Nanobody edits against a fungal EthD domain

The site posed a problem of mixed chemistry. On a short, largely helical stretch of an EthD domain-containing protein from Pleosporales, aromatic and aliphatic side chains lay beside polar and charged ones. Any partner covering such a surface has to shield the nonpolar groups from water without stranding the polar ones. The binder was a nanobody (VHH) of 118 residues.

Target sequence: MLPLFTVLIFGFRAANITHAEYKDHYDNVHVPLAKSIAGSAWPISHTRHYYGGNASLAAISAPMEWDSMAVLTFKDETHAFKFNYILGLPEAAARIHGDEKHFMAEGSPKMVVIGTDTSITKA

Starting nanobody: EVQLVESGGGLVQPGGSLRLSCTASGMTFSPYLMGWYRQAPGNQRELAATIYNDGDTLYADSVKGRFTISRDKNTVYLQMNSLKPEDTAVYYCHLYTYTRSSGFKSYWGQGTQVTVSS

Modelled complex:
Amino acid sequence: MLPLFTVLIFGFRAANITHAEYKDHYDNVHVPLAKSIAGSAWPISHTRHYYGGNASLAAISAPMEWDSMAVLTFKDETHAFKFNYILGLPEAAARIHGDEKHFMAEGSPKMVVIGTDTSITKA
Amino acid sequence: EVQLVESGGGLVQPGGSLRLSCTASGMTFSPYLMGWYRQAPGNQRELAATIYNDGDTLYADSVKGRFTISRDKNTVYLQMNSLKPEDTAVYYCHLYTYTRSSGFKSYWGQGTQVTVSS
């Protein structure tokens, strides 16, 4: 079993919108836009985790600066490269950055390449 | 030093064909992609076709079905069929690779002129 290629994207909410508005725009506007641009280069999965949920146990969370953490998994490094390259083309990037202005803070998002250096311990 | 040598441009009538070629040398690692961008007078440089290191391809909508990109090691070819006047441009060979000195970077050829005119 070959490990999937993992990339993380940390998002920071714009000052003038709520957590609910941030999540709604990201899920229903931004991701569909990015998916349409990426086409066949879209990751195997694009999972968004939103900080500051309403669970009682959330009270033990350390304070964090990010509002969302997306986990993107790809078949391999070439698949991740294609995704990044296509979204970085001038016209594509303009559309992506234009939409980010509606819900993300300046300097957001931040991408972290993990790659395949991933370990798992199961129950 | 990465070097790109292009050939195959020229003057052709509408409906005609041309085949561009480009050979790359001086890379430390195999390029992630090679391809062709084009720039018409007064316009920005735009993607025409790209081929990735796994053989997958990407075409601009304006050339789909008419242009075919292919790759043999460090040489990339662009077969351009059914050429139209709007295909007139300088065509630049492009590659994207890693180097120790610059990290990930695009490299560009000097360009070859393609003119489609009656």

All structures and all effects on binding came from a structure prediction model and its scoring of the interface, and none was measured. Residues were numbered sequentially along each chain, with no antibody numbering scheme. Each step was made on the best design so far, called the parent, and compared with it. The first parent was the starting nanobody, which the model could not place on the target with confidence.

Step 1. L33→S, in CDR1, gave a poorer predicted binder. The edit exchanged a branched hydrocarbon side chain for a small hydroxyl-bearing one. Neither version had a dependable placement on the target, so no gained or lost contact could account for the decline. The starting design remained the parent.

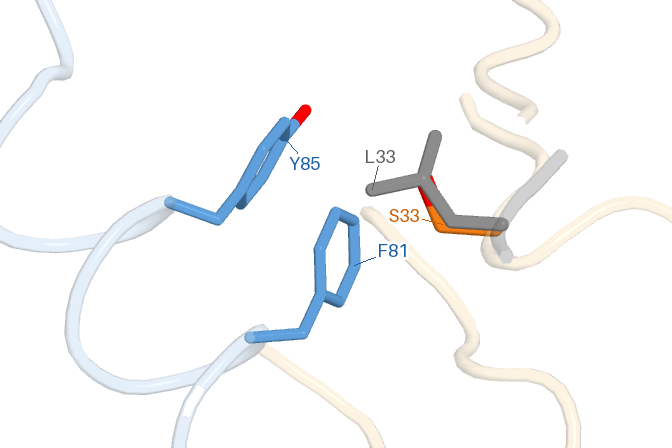
L33→S near target F81 and Y85, with the old side chain in gray, the new one in orange and target residues in blue. The close-ups each come from a single predicted structure, whose polar contacts are dashed; the discussion ignores those that don't recur across predictions.

Step 2. Y98→F, in CDR3, was inferior by the score. The ring was preserved and only its hydroxyl was removed, making the position less polar. The binding mode was uncertain both before and after, which left the result without a structural explanation. The edit was dropped.

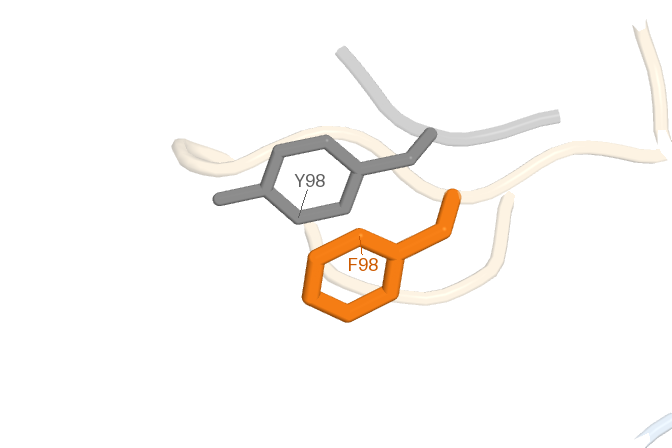
Y98→F, with the old binder laid onto the new pose and no target residue near enough to be drawn.

Step 3. Y32→W, in CDR1, left the score about level. The variant did take up a definable position, with its indole against target E77, T78 and F81, whereas the tyrosine had no reliable contacts to compare. A broad ring suits a phenylalanine and the carbon portions of polar side chains, but here that contact brought no clear predicted advantage. The parent was unchanged.

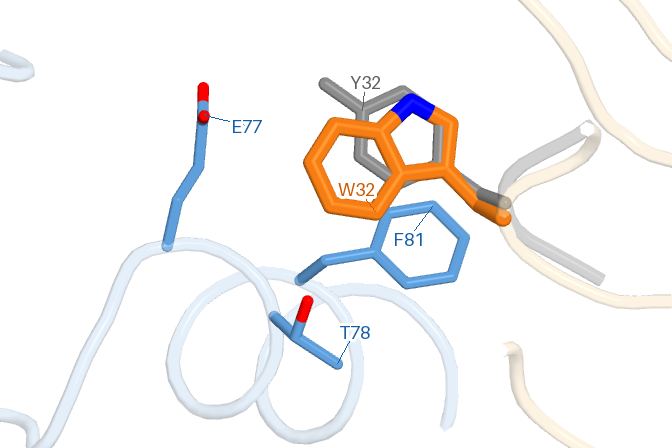
Y32→W beside target E77, T78 and F81.

Step 4. Y52→F in CDR2, made together with R100→H and F104→Y in CDR3, produced a better predicted binder. The complex now had a credible arrangement, in which binder F52 lay against target F81, K82 and Y85. Binder H100 made no consistent contact, and Y104 only grazed target E77. A phenyl ring is a natural partner for aromatic neighbours and the methylene chain of a lysine, so F52 looked the likeliest contributor, although this step alone could not apportion the gain. All three edits were carried into the new parent.

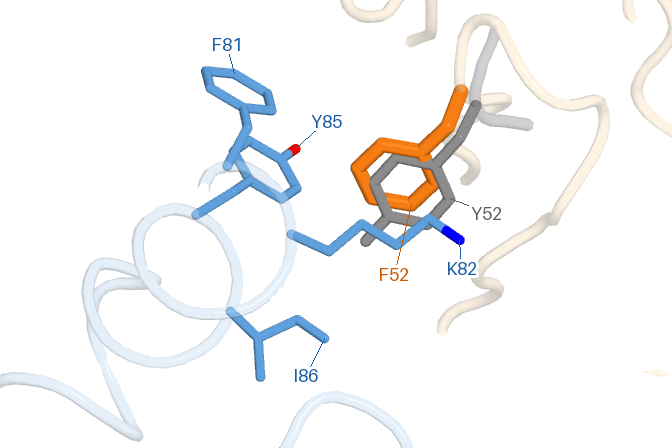
Y52→F among target F81, K82, Y85 and I86.

Step 5. D54→N, in CDR2, was far inferior by the score. In the parent, the aspartate formed a salt bridge with target K82, and with asparagine the model no longer settled on a pose. The two side chains are almost the same size and both can accept hydrogen bonds, so the result pointed to the negative charge as the property that mattered. D54 was kept.

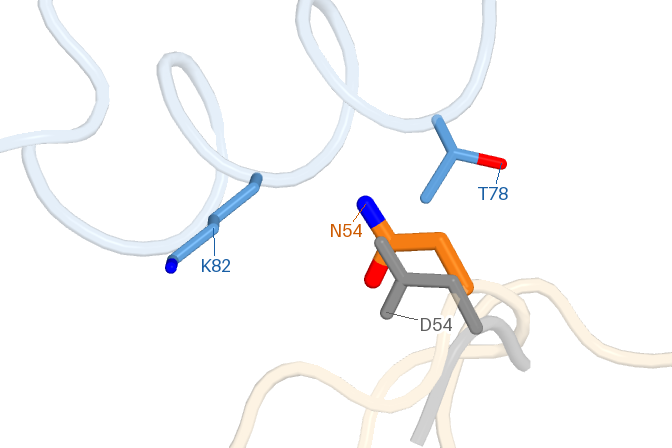
D54→N near target T78 and K82.

Step 6. L58→P, in CDR2, made a much poorer predicted binder. The leucine had only brushed target Y85, I86 and L89, yet the proline variant could not be placed reliably. Such light contacts seemed too little to explain so large a fall. Proline lacks a backbone amide hydrogen and restricts backbone angles, so it may have disturbed the strand that supports the rest of CDR2. The leucine stayed.

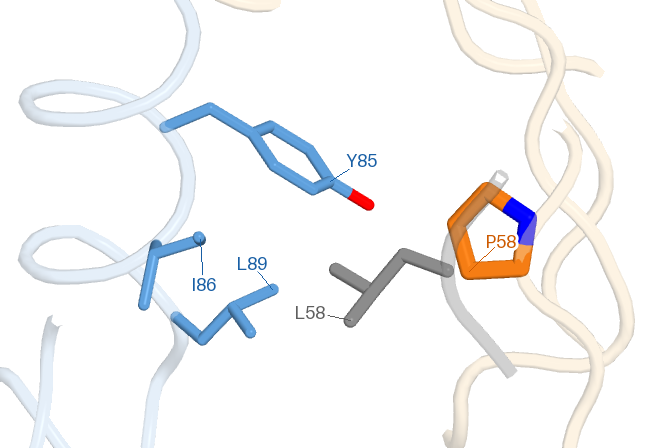
L58→P beside target Y85, I86 and L89.

Step 7. Y32→W, in CDR1, now made on the step 4 parent, scored about the same as that parent. The tyrosine had rested against target E77 and F81 and formed a hydrogen bond to E77. Tryptophan touched the same residues without the hydrogen bond. Either that bond was worth little or the larger ring made up for it. As in step 3, the score did not separate the two aromatics, and Y32 was retained.

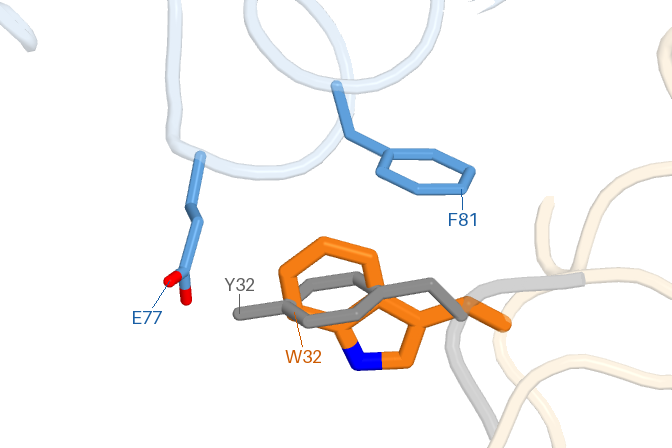
Y32→W against target E77 and F81.

Step 8. F52→Y, restoring the original CDR2 residue, was inferior by the score. The phenylalanine had sat against target F81, K82 and Y85, and adding a hydroxyl left the pose uncertain again. That group may have been crowded, or shielded from water without a hydrogen-bond partner. Because H100 and Y104 were still present, this reversal isolated position 52 and showed that phenylalanine had contributed to the predicted gain in step 4. F52 stayed in the parent.

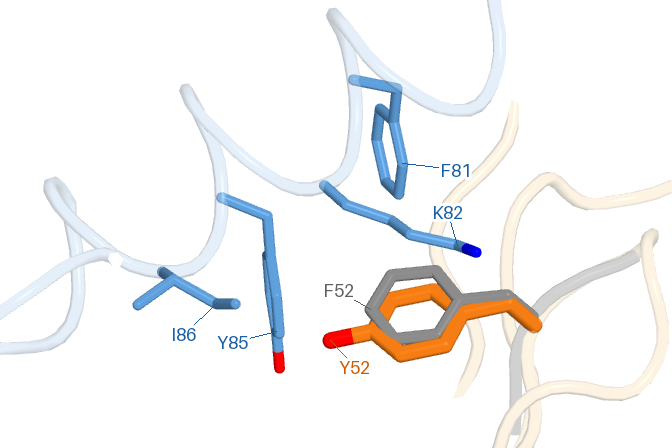
F52→Y among target F81, K82, Y85 and I86.

Step 9. With F52→D, at the same CDR2 position, the design was a far poorer predicted binder. The ring's contacts with target F81, K82 and Y85 gave way to an unresolved binding mode. Aspartate might in principle have paired with K82, but it offers little nonpolar surface and is costly to bury beside aromatic rings. Together with the tyrosine result, this suggested that the spot called for a wholly nonpolar group. The edit was discarded.

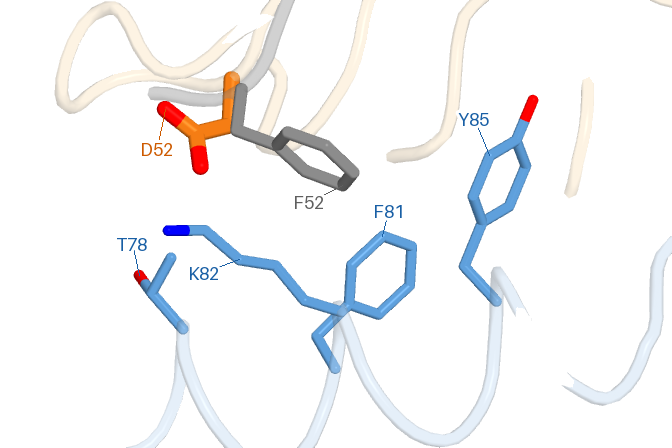
F52→D near target T78, F81, K82 and Y85, with the variant laid onto the earlier design's pose.

Step 10. L33→S, in CDR1, this time on the step 4 parent, was far superior by the score. Leucine had contacted target F81 and Y85, while serine touched only Y85. The neighbouring contacts also shifted: binder Y32 left target E77 and F81, and binder P31 came to lie against E77, T78 and F81. Removing bulk probably let CDR1 sit differently against the helix. The same edit had lowered the score in step 1, so its benefit appeared to depend on the interface that arose in step 4. This variant became the parent.

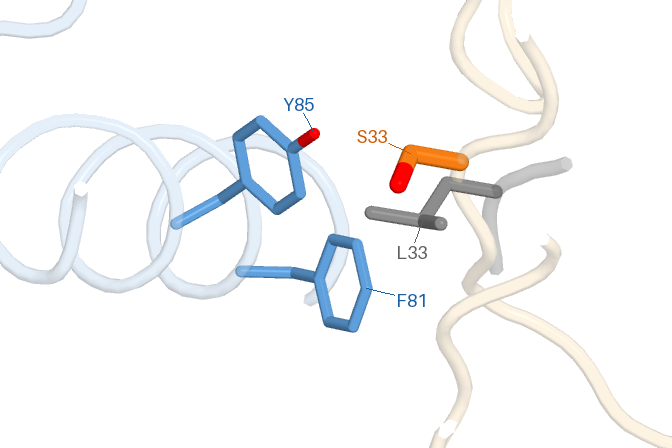
L33→S facing target F81 and Y85.

Step 11. D56→T and L58→Y in CDR2, combined with T97→S in CDR3, gave a much poorer predicted binder. In the parent, D56 had its own salt bridge to target K82, L58 leaned on target Y85, and T97 just reached target F81. The variant had no trustworthy pose. Losing an acid next to K82 recalled step 5, but the larger ring at 58 or the missing methyl at 97 could also have been responsible. None of the three was carried forward.

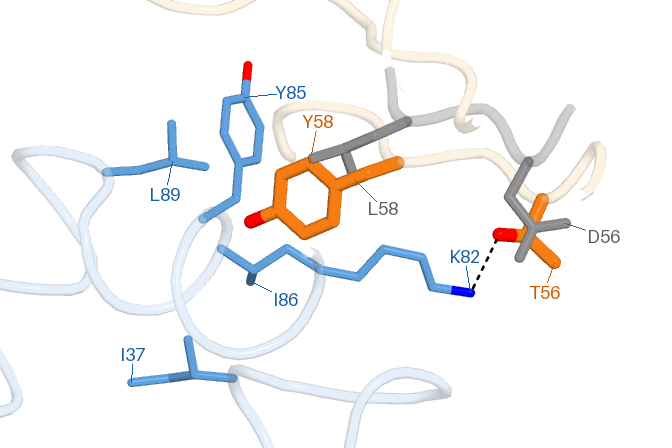
L58→Y and D56→T, shown with target I37, K82, Y85, I86 and L89.

Step 12. Y96→R, in CDR3, proved inferior by the score. Like the tyrosine, arginine lay against target F81 and Y85, as its long chain and flat guanidinium group allow. CDR1, however, returned to its earlier contacts. Binder P31 left target E77, T78 and F81, while Y32 regained E77 and F81, including the hydrogen bond to E77. The ring at 96 may therefore have helped to hold the arrangement reached in step 10, and it was kept.

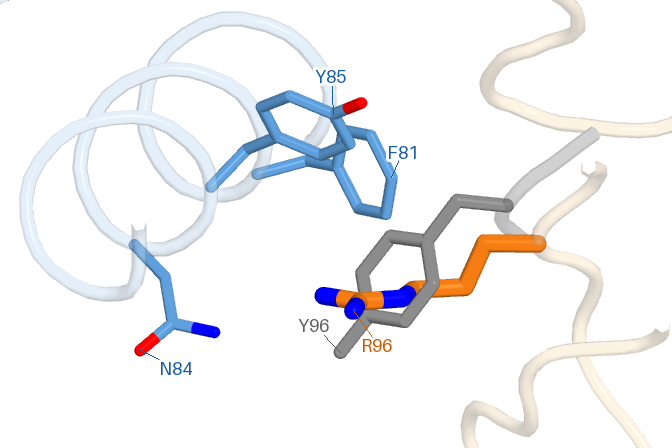
Y96→R beside target F81, N84 and Y85.

Step 13. S33→K in CDR1, F52→M in CDR2 and Y96→S in CDR3 were together far inferior by the score. All three original residues had touched target Y85, and F52 and Y96 had also touched F81, with F52 reaching K82 as well. No convincing placement survived. The combination took two rings away from the target's aromatic patch and put a long, charged side chain where a small one had served. Any of these changes could have hurt, and their effects were not separable. The parent stood.

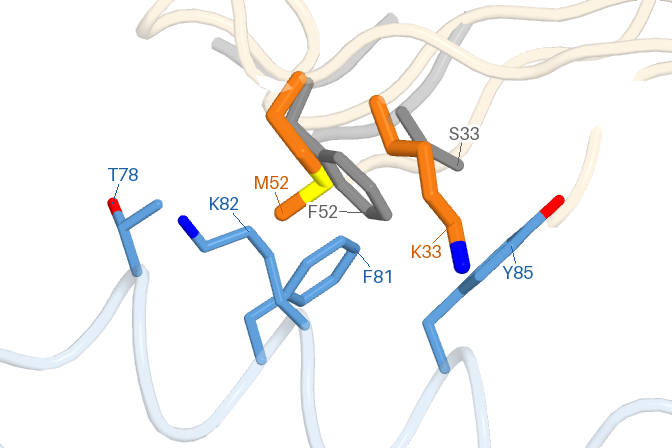
F52→M and S33→K near target T78, F81, K82 and Y85, with the variant laid onto the earlier design's pose.

Step 14. D54→Y, in CDR2, yielded a far poorer predicted binder. The aspartate had been lying against target T78 while pairing with K82, and the tyrosine variant could not be positioned with confidence. Bulk may have played a part, but the similarly sized asparagine had also fared badly in step 5. Loss of the carboxylate was the explanation that fitted both. The aspartate was again retained.

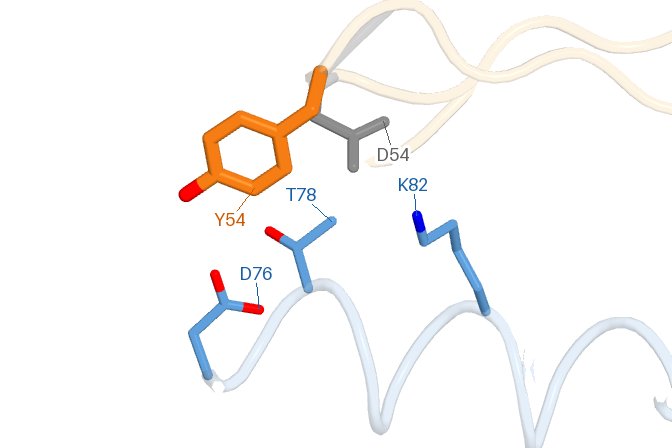
D54→Y near target D76, T78 and K82, with the variant laid onto the earlier design's pose.

Step 15. F52→E and D54→Y in CDR2, along with Y104→M in CDR3, left the design far inferior by the score. The edits removed the ring against target F81, K82 and Y85, the salt bridge to K82, and the ring of Y104, which in this parent rested on target F81. The pose became indeterminate. A new acid at 52 evidently did not rescue the loss of the one at 54. Since D54→Y alone had caused a large drop, little could be concluded about methionine at 104. The set was rejected.

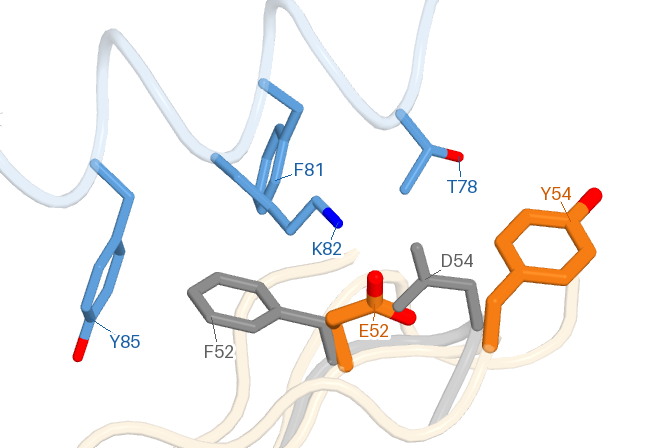
D54→Y and F52→E near target T78, F81, K82 and Y85, with the variant laid onto the earlier design's pose.

Step 16. F29→S, in CDR1, gave a better predicted binder. Neither side chain made a lasting contact with the target, and the differences appeared elsewhere. Binder S33 gained contact with target F81 and a hydrogen bond to Y85, and binder D54 settled against K82, while binder T50 and L58 lost touch with Y85. The effect was presumably indirect. A phenylalanine at this position often anchors CDR1 to the body of the domain, and removing it may have let the loop adjust. The edit passed into the new parent.

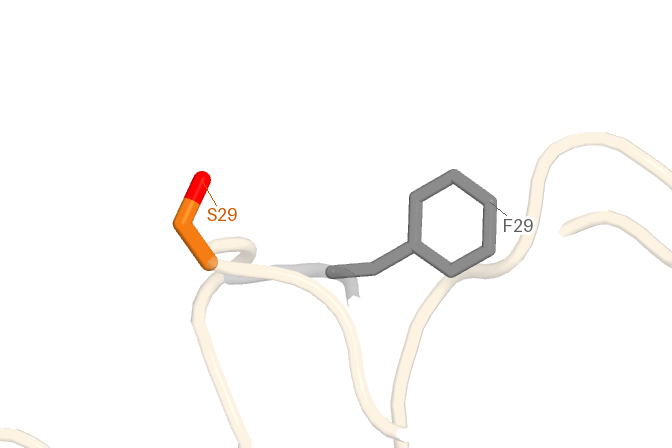
F29→S, with no target residue close enough to be drawn.

Step 17. N53→R, in CDR2, was inferior by the score. Asparagine had sat against target T78 and formed a hydrogen bond with it, whereas arginine made only glancing contact. As in step 12, binder P31 lost E77, T78 and F81, and Y32 returned to E77 and F81 with its hydrogen bond to E77. The short amide probably matched the distance to the threonine better than a long cation, which also added positive charge near K82. N53 was kept.

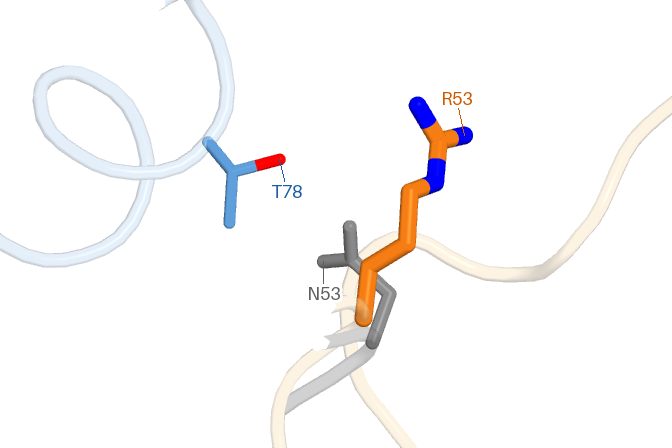
N53→R beside target T78.

The best design overall was the one from step 16, carrying F29→S, L33→S, Y52→F, R100→H and F104→Y. It was a far better predicted binder than the start, and its interface was modelled with confidence.

Final nanobody: EVQLVESGGGLVQPGGSLRLSCTASGMTSSPYSMGWYRQAPGNQRELAATIFNDGDTLYADSVKGRFTISRDKNTVYLQMNSLKPEDTAVYYCHLYTYTHSSGYKSYWGQGTQVTVSS

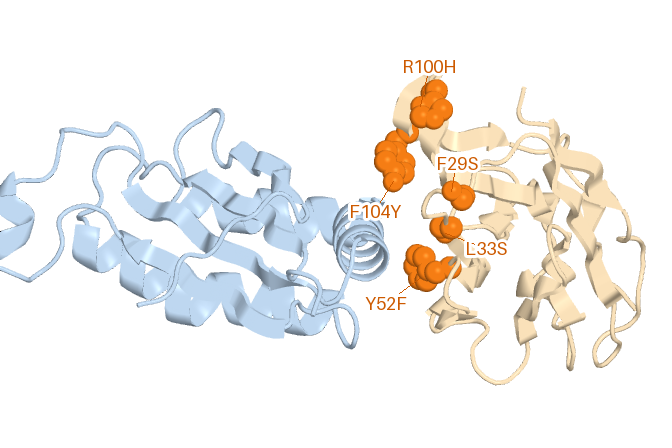
The whole final complex, with the target in pale blue, the binder in pale orange and the side chains that differ from the start as orange spheres.

The predictions favored a binder that surrounded target F81 and Y85 with aromatic rings. Binder F52 and Y96 each touched both residues, and Y104 added contact with F81. At 52, phenylalanine was preferred to tyrosine and strongly preferred to aspartate, and at 96 tyrosine was preferred to arginine. The hydroxyl-bearing side chains of binder S33 and framework Y37 formed hydrogen bonds to target Y85, and framework L47 covered target L89. Target K82 was met by the acids D54 and D56, with the evidence clearest for D54, which was tested alone. Target T78 was best served by the short polar side chain of N53.

In CDR1, once the interface was established, the predictions favored small residues at 29 and 33 and an arrangement with P31 against target E77, T78 and F81. Tyrosine and tryptophan at 32 were about equivalent where tested. The changes to avoid were a hydroxyl or a negative charge on the side chain at 52, loss of the acid at 54, proline at 58, and arginine at 53 or 96.